Researcher: The target is a bacterial ferritin-like domain-containing protein: MLVDTLRQIQREEHQHMAVLRKATETLGGDPTAMTPWADVAAVKSQGVMQVLTDPRTTTSQCLSAILTLELEDNDAWAMLIELTRKAGHPMIAGDFEQALREEEEHLSAIRTILKENLLAQVD

The starting design is a 65-residue minibinder: MTARELRQALGAALYETMKKEGILPGVVYLAEDDDDDRDDLEEILDDAMDAIRRYFREYSDEDDD

Predicted complex (target, then binder):
Amino acid sequence: MLVDTLRQIQREEHQHMAVLRKATETLGGDPTAMTPWADVAAVKSQGVMQVLTDPRTTTSQCLSAILTLELEDNDAWAMLIELTRKAGHPMIAGDFEQALREEEEHLSAIRTILKENLLAQVD
Amino acid sequence: MTARELRQALGAALYETMKKEGILPGVVYLAEDDDDDRDDLEEILDDAMDAIRRYFREYSDEDDD
């Protein structure tokens, strides 16, 4: 169940990468350019990487770290959609909204699995 | 104004998406194998982060301003 969920999320993230690259190119940008906001995103994720690589952490603790990535990614998509609409690109924003719905499902799935694991430990 | 902010938001969203796609194989490895061998996981994650860094080319501040 967890493995199948993670593999489905990986497939959808790959598709979302393609959506973002195409939109970037359509808007005249370079999808390979590192930007200040992308640098911030990279710095913010360093703690998650430390949790995942620490041999003392449990699966639940790793899921908790992954959940923070999902929360941040959901916010990034929501912000992107608002900015894309304000910039006058409603068709591109619509493509992003479809991706956000899938990202919301990712967040919900990880949260549900973590909750189930934590509740099982209490009992 | 708006165009610059939009490009930055696109970059951040793309980085977050690539990061998740890149680390998920390592997280699958952890979920399939309850062994505590984090050295293999660390190598998988380091390789993913290196691939992401190679994908993103750094531009001077002149090119982004």

How does it sit?

Modeller: All structures and binding effects here are inferred by computation, not measured. The binder's first helix lies along the target's helices, with L6, L10 and L14 on largely hydrophobic surface and K20 forming salt bridges to target E13, E70, D73 and E103. From its second helix, R38, Y55 and R57 reach target loops.

Researcher: What does K20N/A31M/F56T do?

Modeller: It ranks worse than the starting design, our parent. Asparagine removes K20's charge from that acidic cluster, threonine replaces a ring lying against target T32 and M34, and methionine adds bulk near target L2. The lost charge is a plausible cause, but the mutant cannot be placed reliably.

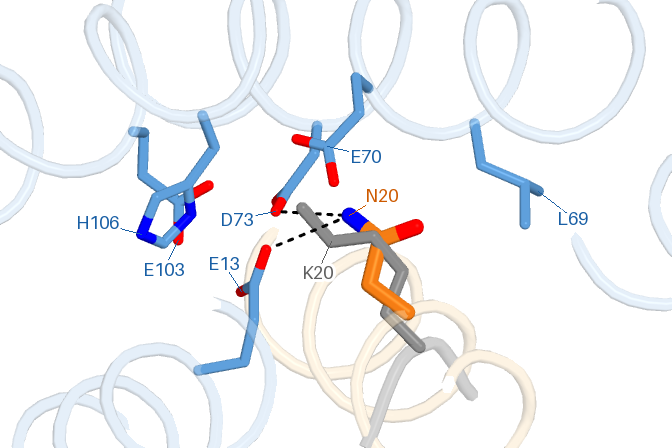
K20N near target E13, E70, D73 and E103, with the old side chain gray, the new one orange and target residues blue. Here and below, any dashes link polar atoms that lie close in one sampled model; the discussion ignores those that don't recur across predictions.

Researcher: And T17G/M18I/I23L?

Modeller: Predicted affinity is lower. In the parent, T17 touches target E13, H16 and M17, M18 touches target M17, and I23 meets target M49. Glycine may cost packing and helix stability, though the new arrangement is uncertain.

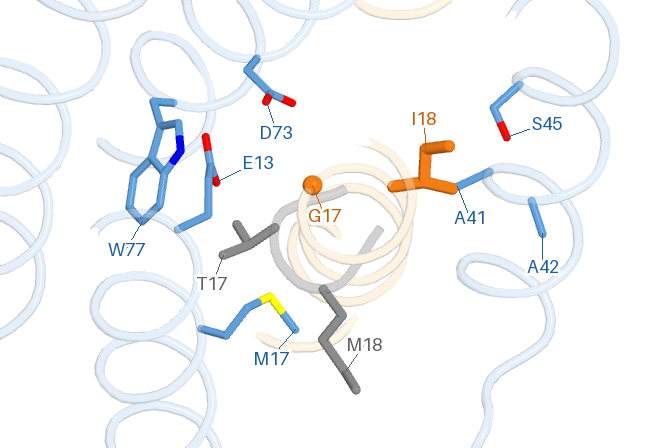
T17G/M18I near target E13, M17 and D73.

Researcher: What about T17H alone?

Modeller: It scores below the parent. Its contacts are unresolved, but a ring may be too bulky for threonine's place against target E13, H16 and M17.

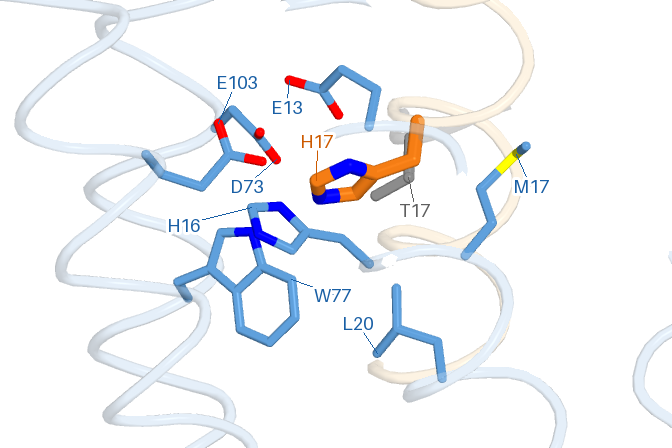
T17H among target E13, H16, M17 and W77.

Researcher: How does A12F/Y15M/R38T/R57Q fare?

Modeller: It is predicted to weaken binding. Binder R38 hydrogen-bonds to the backbone of target L52, D54 and T57, probably beyond threonine's reach. Also at risk are A12's contact with target W37, Y15's with target M34, and R57's salt bridge to target D30. Without a dependable structure, I cannot separate these effects.

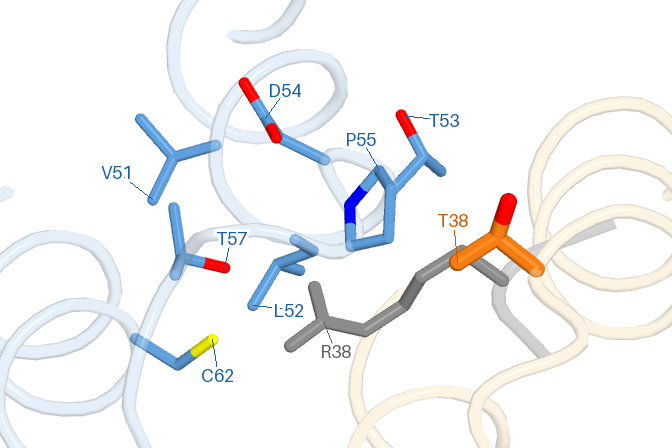
R38T beside target L52, D54 and T57.

Researcher: And L10M/A12S/L45I?

Modeller: This mutant ranks worse. The parent's L10 nestles against target T24, L80 and F96, A12 against target W37, and L45 against target M49 and L52. The new shapes may fit less well, but their placement is unclear.

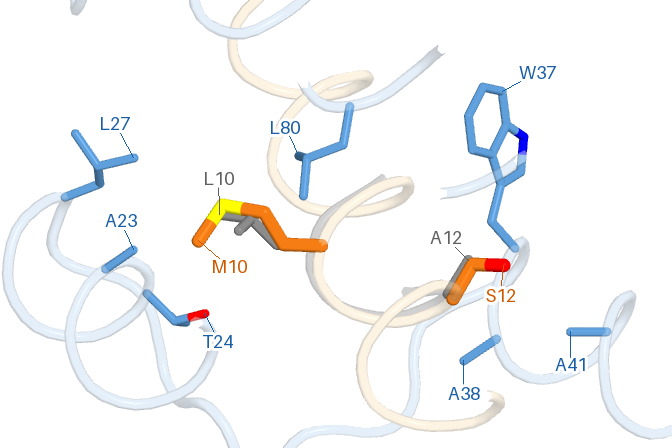
L10M/A12S near target T24, W37 and L80.

Researcher: What happens with A12G?

Modeller: It is predicted to strengthen binding and becomes the parent. Alanine rests on target W37, whereas glycine only grazes target T35, W37, A38 and A41. Binder Q8 gains a backbone hydrogen bond to target T35 and Y15 reaches target A38, although A9 leaves target L80. Removing the methyl may let the helix settle closer.

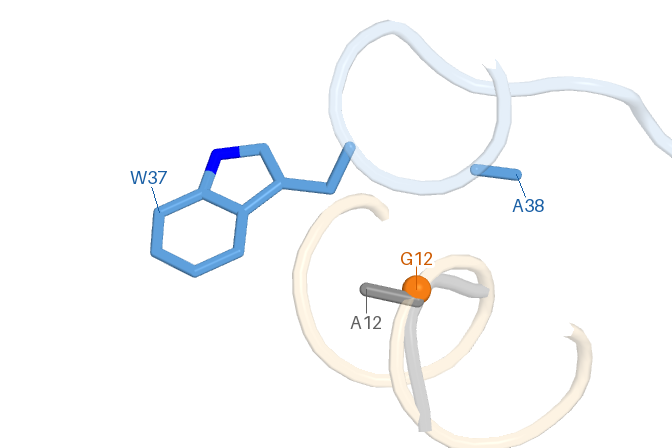
A12G beside target W37 and A38.

Researcher: And E16L/K19L/L24Y/E58R?

Modeller: It scores above the parent, and all four replacements carry forward. L16 gives up a salt bridge to target K44 but removes a negative charge beside target E72. L19 keeps target L69 while losing A41 and S45. Y24 adds contact with target I110 and a hydrogen bond to target E70, and R58 pairs with target D39. Any of these could contribute.

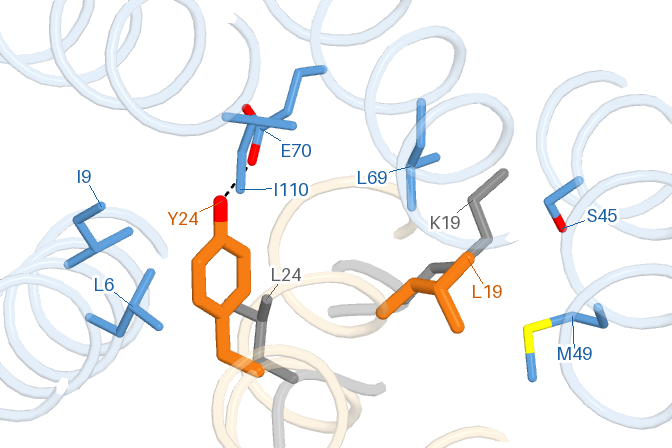
L24Y/K19L near target L69, E70 and I110.

Researcher: What about E21N/M49P/Y55K/R57E?

Modeller: Predicted affinity is far lower. The parent's E21 fits against target Q10, E13, H14 and M17, while Y55 and R57 hydrogen-bond to the target's P31–M34 loop. Proline at binder position 49 probably disrupts the second helix, but no trustworthy structure confirms that.

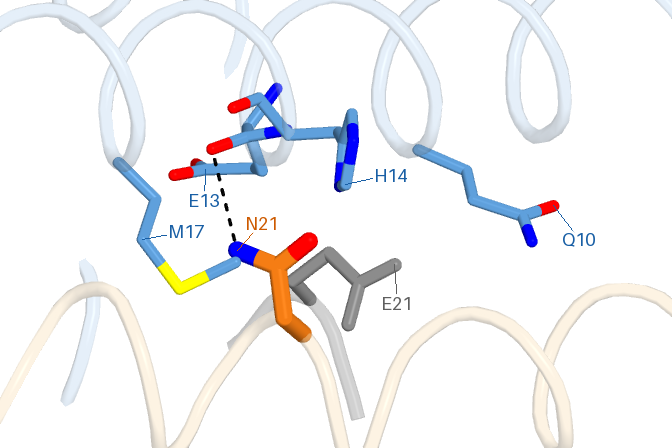
E21N among target Q10, E13, H14 and M17.

Researcher: What does the reversion Y24L do?

Modeller: It ranks about the same, and the parent keeps Y24. Leucine retains target I9 and Q10 but loses I110 and the E70 hydrogen bond. Either those add little, or new hydrogen bonds from binder T17 and E21 compensate.

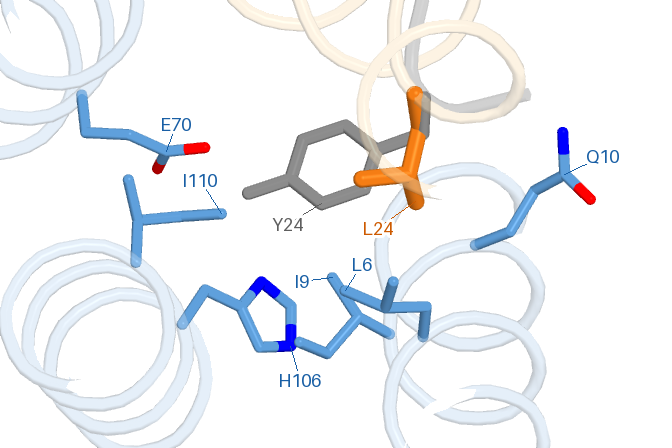
Y24L near target I9, Q10, E70 and I110.

Researcher: And L19R?

Modeller: That is predicted to destabilize the complex. Arginine keeps target L69 and adds M49, but these hydrophobic neighbors probably suit a charge poorly. That would fit leucine replacing lysine in the earlier improvement.

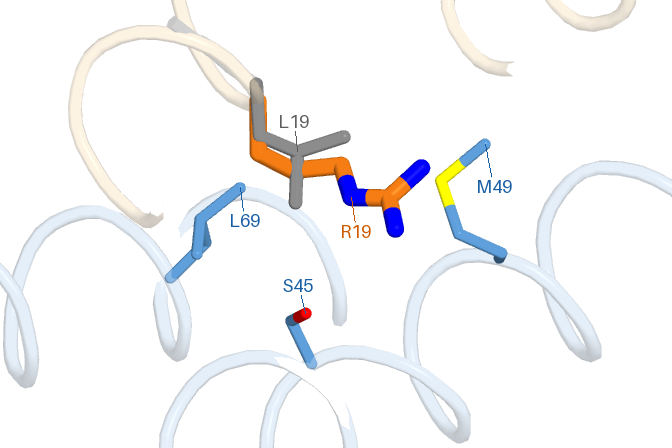
L19R beside target S45, M49 and L69.

Researcher: How about Y55F?

Modeller: Predicted affinity is essentially unchanged, so Y55 stays. Phenylalanine loses the hydrogen bonds to target R21 and the P31 backbone, yet still lies against both residues and T32. The ring apparently matters more than its hydroxyl.

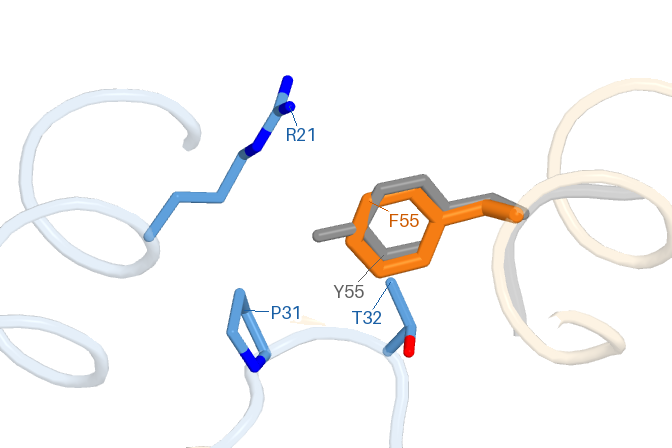
Y55F beside target R21, P31 and T32.

Researcher: And A13V/P25S/E42A?

Modeller: This mutant ranks better and becomes the parent. Where alanine touches only target L20, V13 also reaches target A76, W77 and L80. S25 keeps proline's contact with target Q10, and binder A42 gains target T53. Filling the hydrophobic hollow is an attractive explanation, though valine is not tested alone.

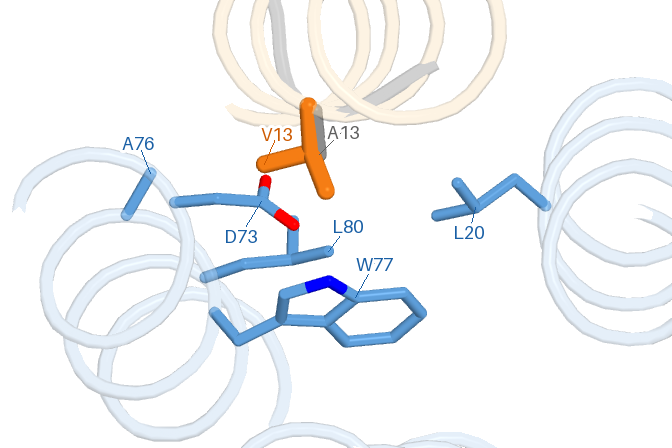
A13V among target L20, A76, W77 and L80.

Researcher: What comes of V13R/Y15F/L41A/F56Y?

Modeller: It scores far below the parent. R13 keeps valine's neighbors and pairs with target D73, but putting charge in that hollow may cost more than the salt bridge returns. F15 also loses target M34, and binder A41 loses a faint contact with target L52. Y56 keeps the same partners.

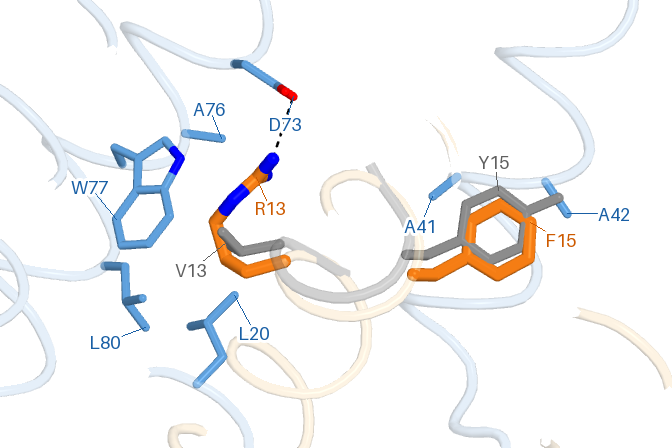
V13R/Y15F near target L20, A41, D73 and W77.

Researcher: And L19F/I23M/A42N?

Modeller: Binding is predicted to weaken. F19 adds target S45 and V48, M23 trades target M49 for L69, and N42 hydrogen-bonds to the target's T53 backbone. Binder S25 and L45 lose some packing, but the contacts do not clearly explain the decline.

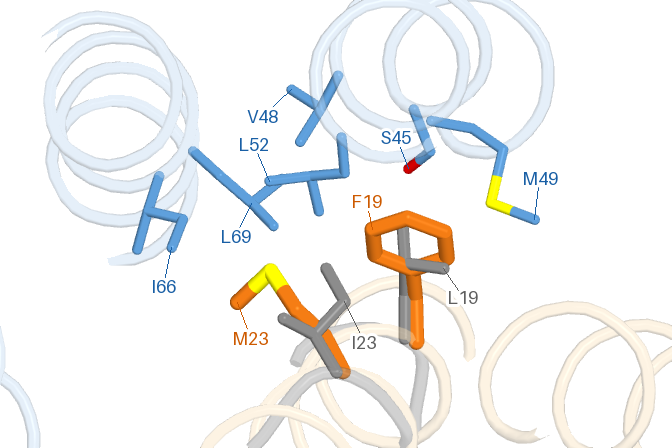
I23M/L19F near target V48, M49, I66 and L69.

Researcher: How does L6Y/L16S/R58N compare?

Modeller: It ranks worse. Y6 keeps leucine's contacts and adds a hydrogen bond to target T84. S16 exchanges packing against target A41, E72 and D73 for a hydrogen bond to D73. N58 loses arginine's salt bridge, which in this parent is to target D30. Those losses may outweigh the new bonds.

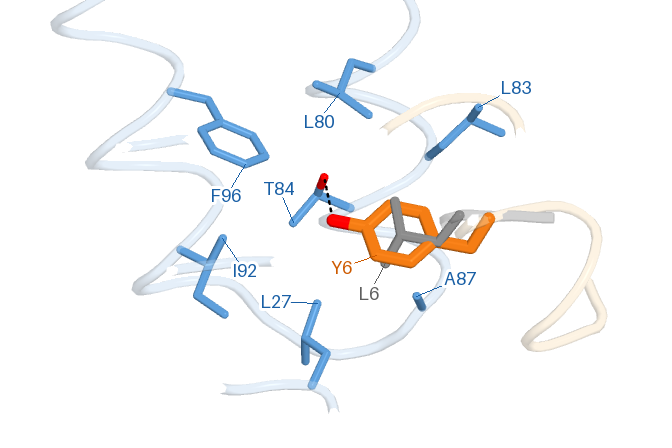
L6Y beside target L27, L83 and T84.

Researcher: And R7K/L16E/L41F?

Modeller: It scores about level with the parent, which stays. K7 still touches target G29, and F41 meets target L52 more fully, while E16 sits near the like charges of target E72 and D73. The effects may cancel, or position 16 may simply tolerate glutamate.

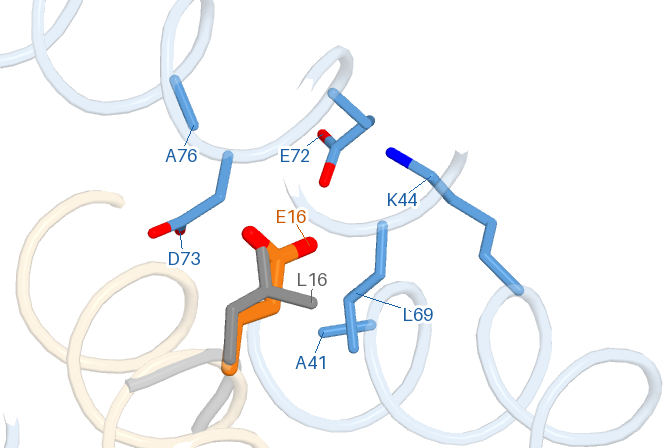
L16E near target A41, E72 and D73.

Researcher: What about Q8R/V13I/Y24L/R58E?

Modeller: It is predicted to destabilize the complex greatly. R8 keeps the backbone hydrogen bond but loses packing against target T35 and P36, and E58 loses target D30 and T32. I13 keeps valine's partners, while L24 gives up target I66, E70 and I110. Since Y24L alone is neutral in an earlier parent, I suspect the other replacements or their combination, perhaps through charge repulsion or crowding.

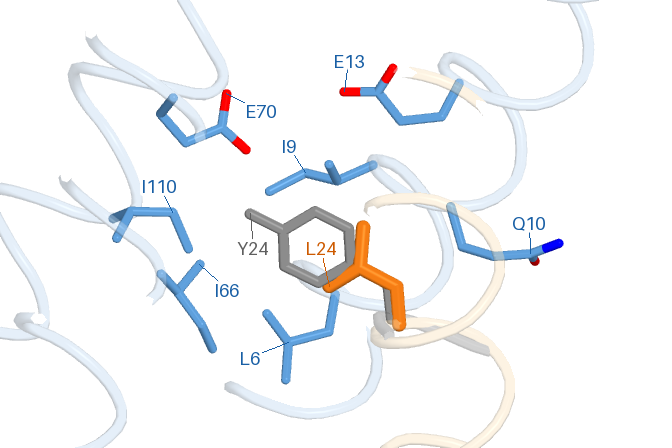
Y24L near target I9, I66, E70 and I110.

Researcher: Which design is best overall?

Modeller: The one carrying A12G/A13V/E16L/K19L/L24Y/P25S/E42A/E58R, which ranks far better than the start and has a confidently predicted interface: MTARELRQALGGVLYLTMLKEGIYSGVVYLAEDDDDDRDDLAEILDDAMDAIRRYFRRYSDEDDD

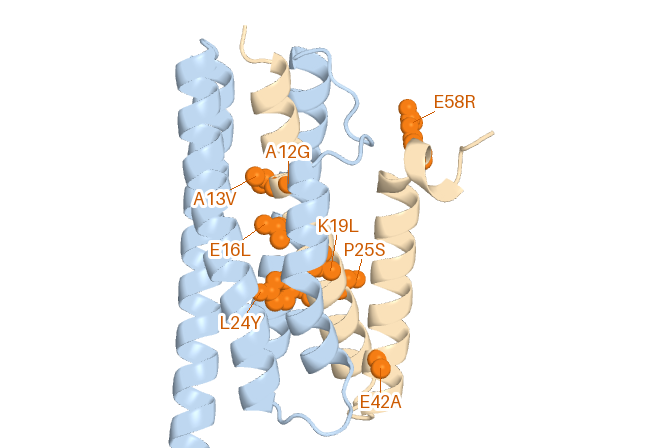
The whole final complex, with the target pale blue, the binder pale orange and side chains that differ from the start as orange spheres.

Researcher: So what does this target want from a binder?

Modeller: The predictions favor a first helix with closely fitted hydrophobic side chains: leucines at 6, 10, 14 and 19, valine at 13 and isoleucine at 23. They favor glycine at 12 beside target W37, compact threonine at 17, and lysine at 20 facing the acidic cluster. On the second helix, they favor arginines at 38 and 58 reaching target loops, and a ring at 55, with or without its hydroxyl. Binder position 24 accepts tyrosine or leucine.

They argue against arginine at 19 and histidine at 17. Less certainly, because the evidence comes from combined replacements, they also disfavor charge at 13, an acid at 58, proline within the second helix, and shortening K20 or R38.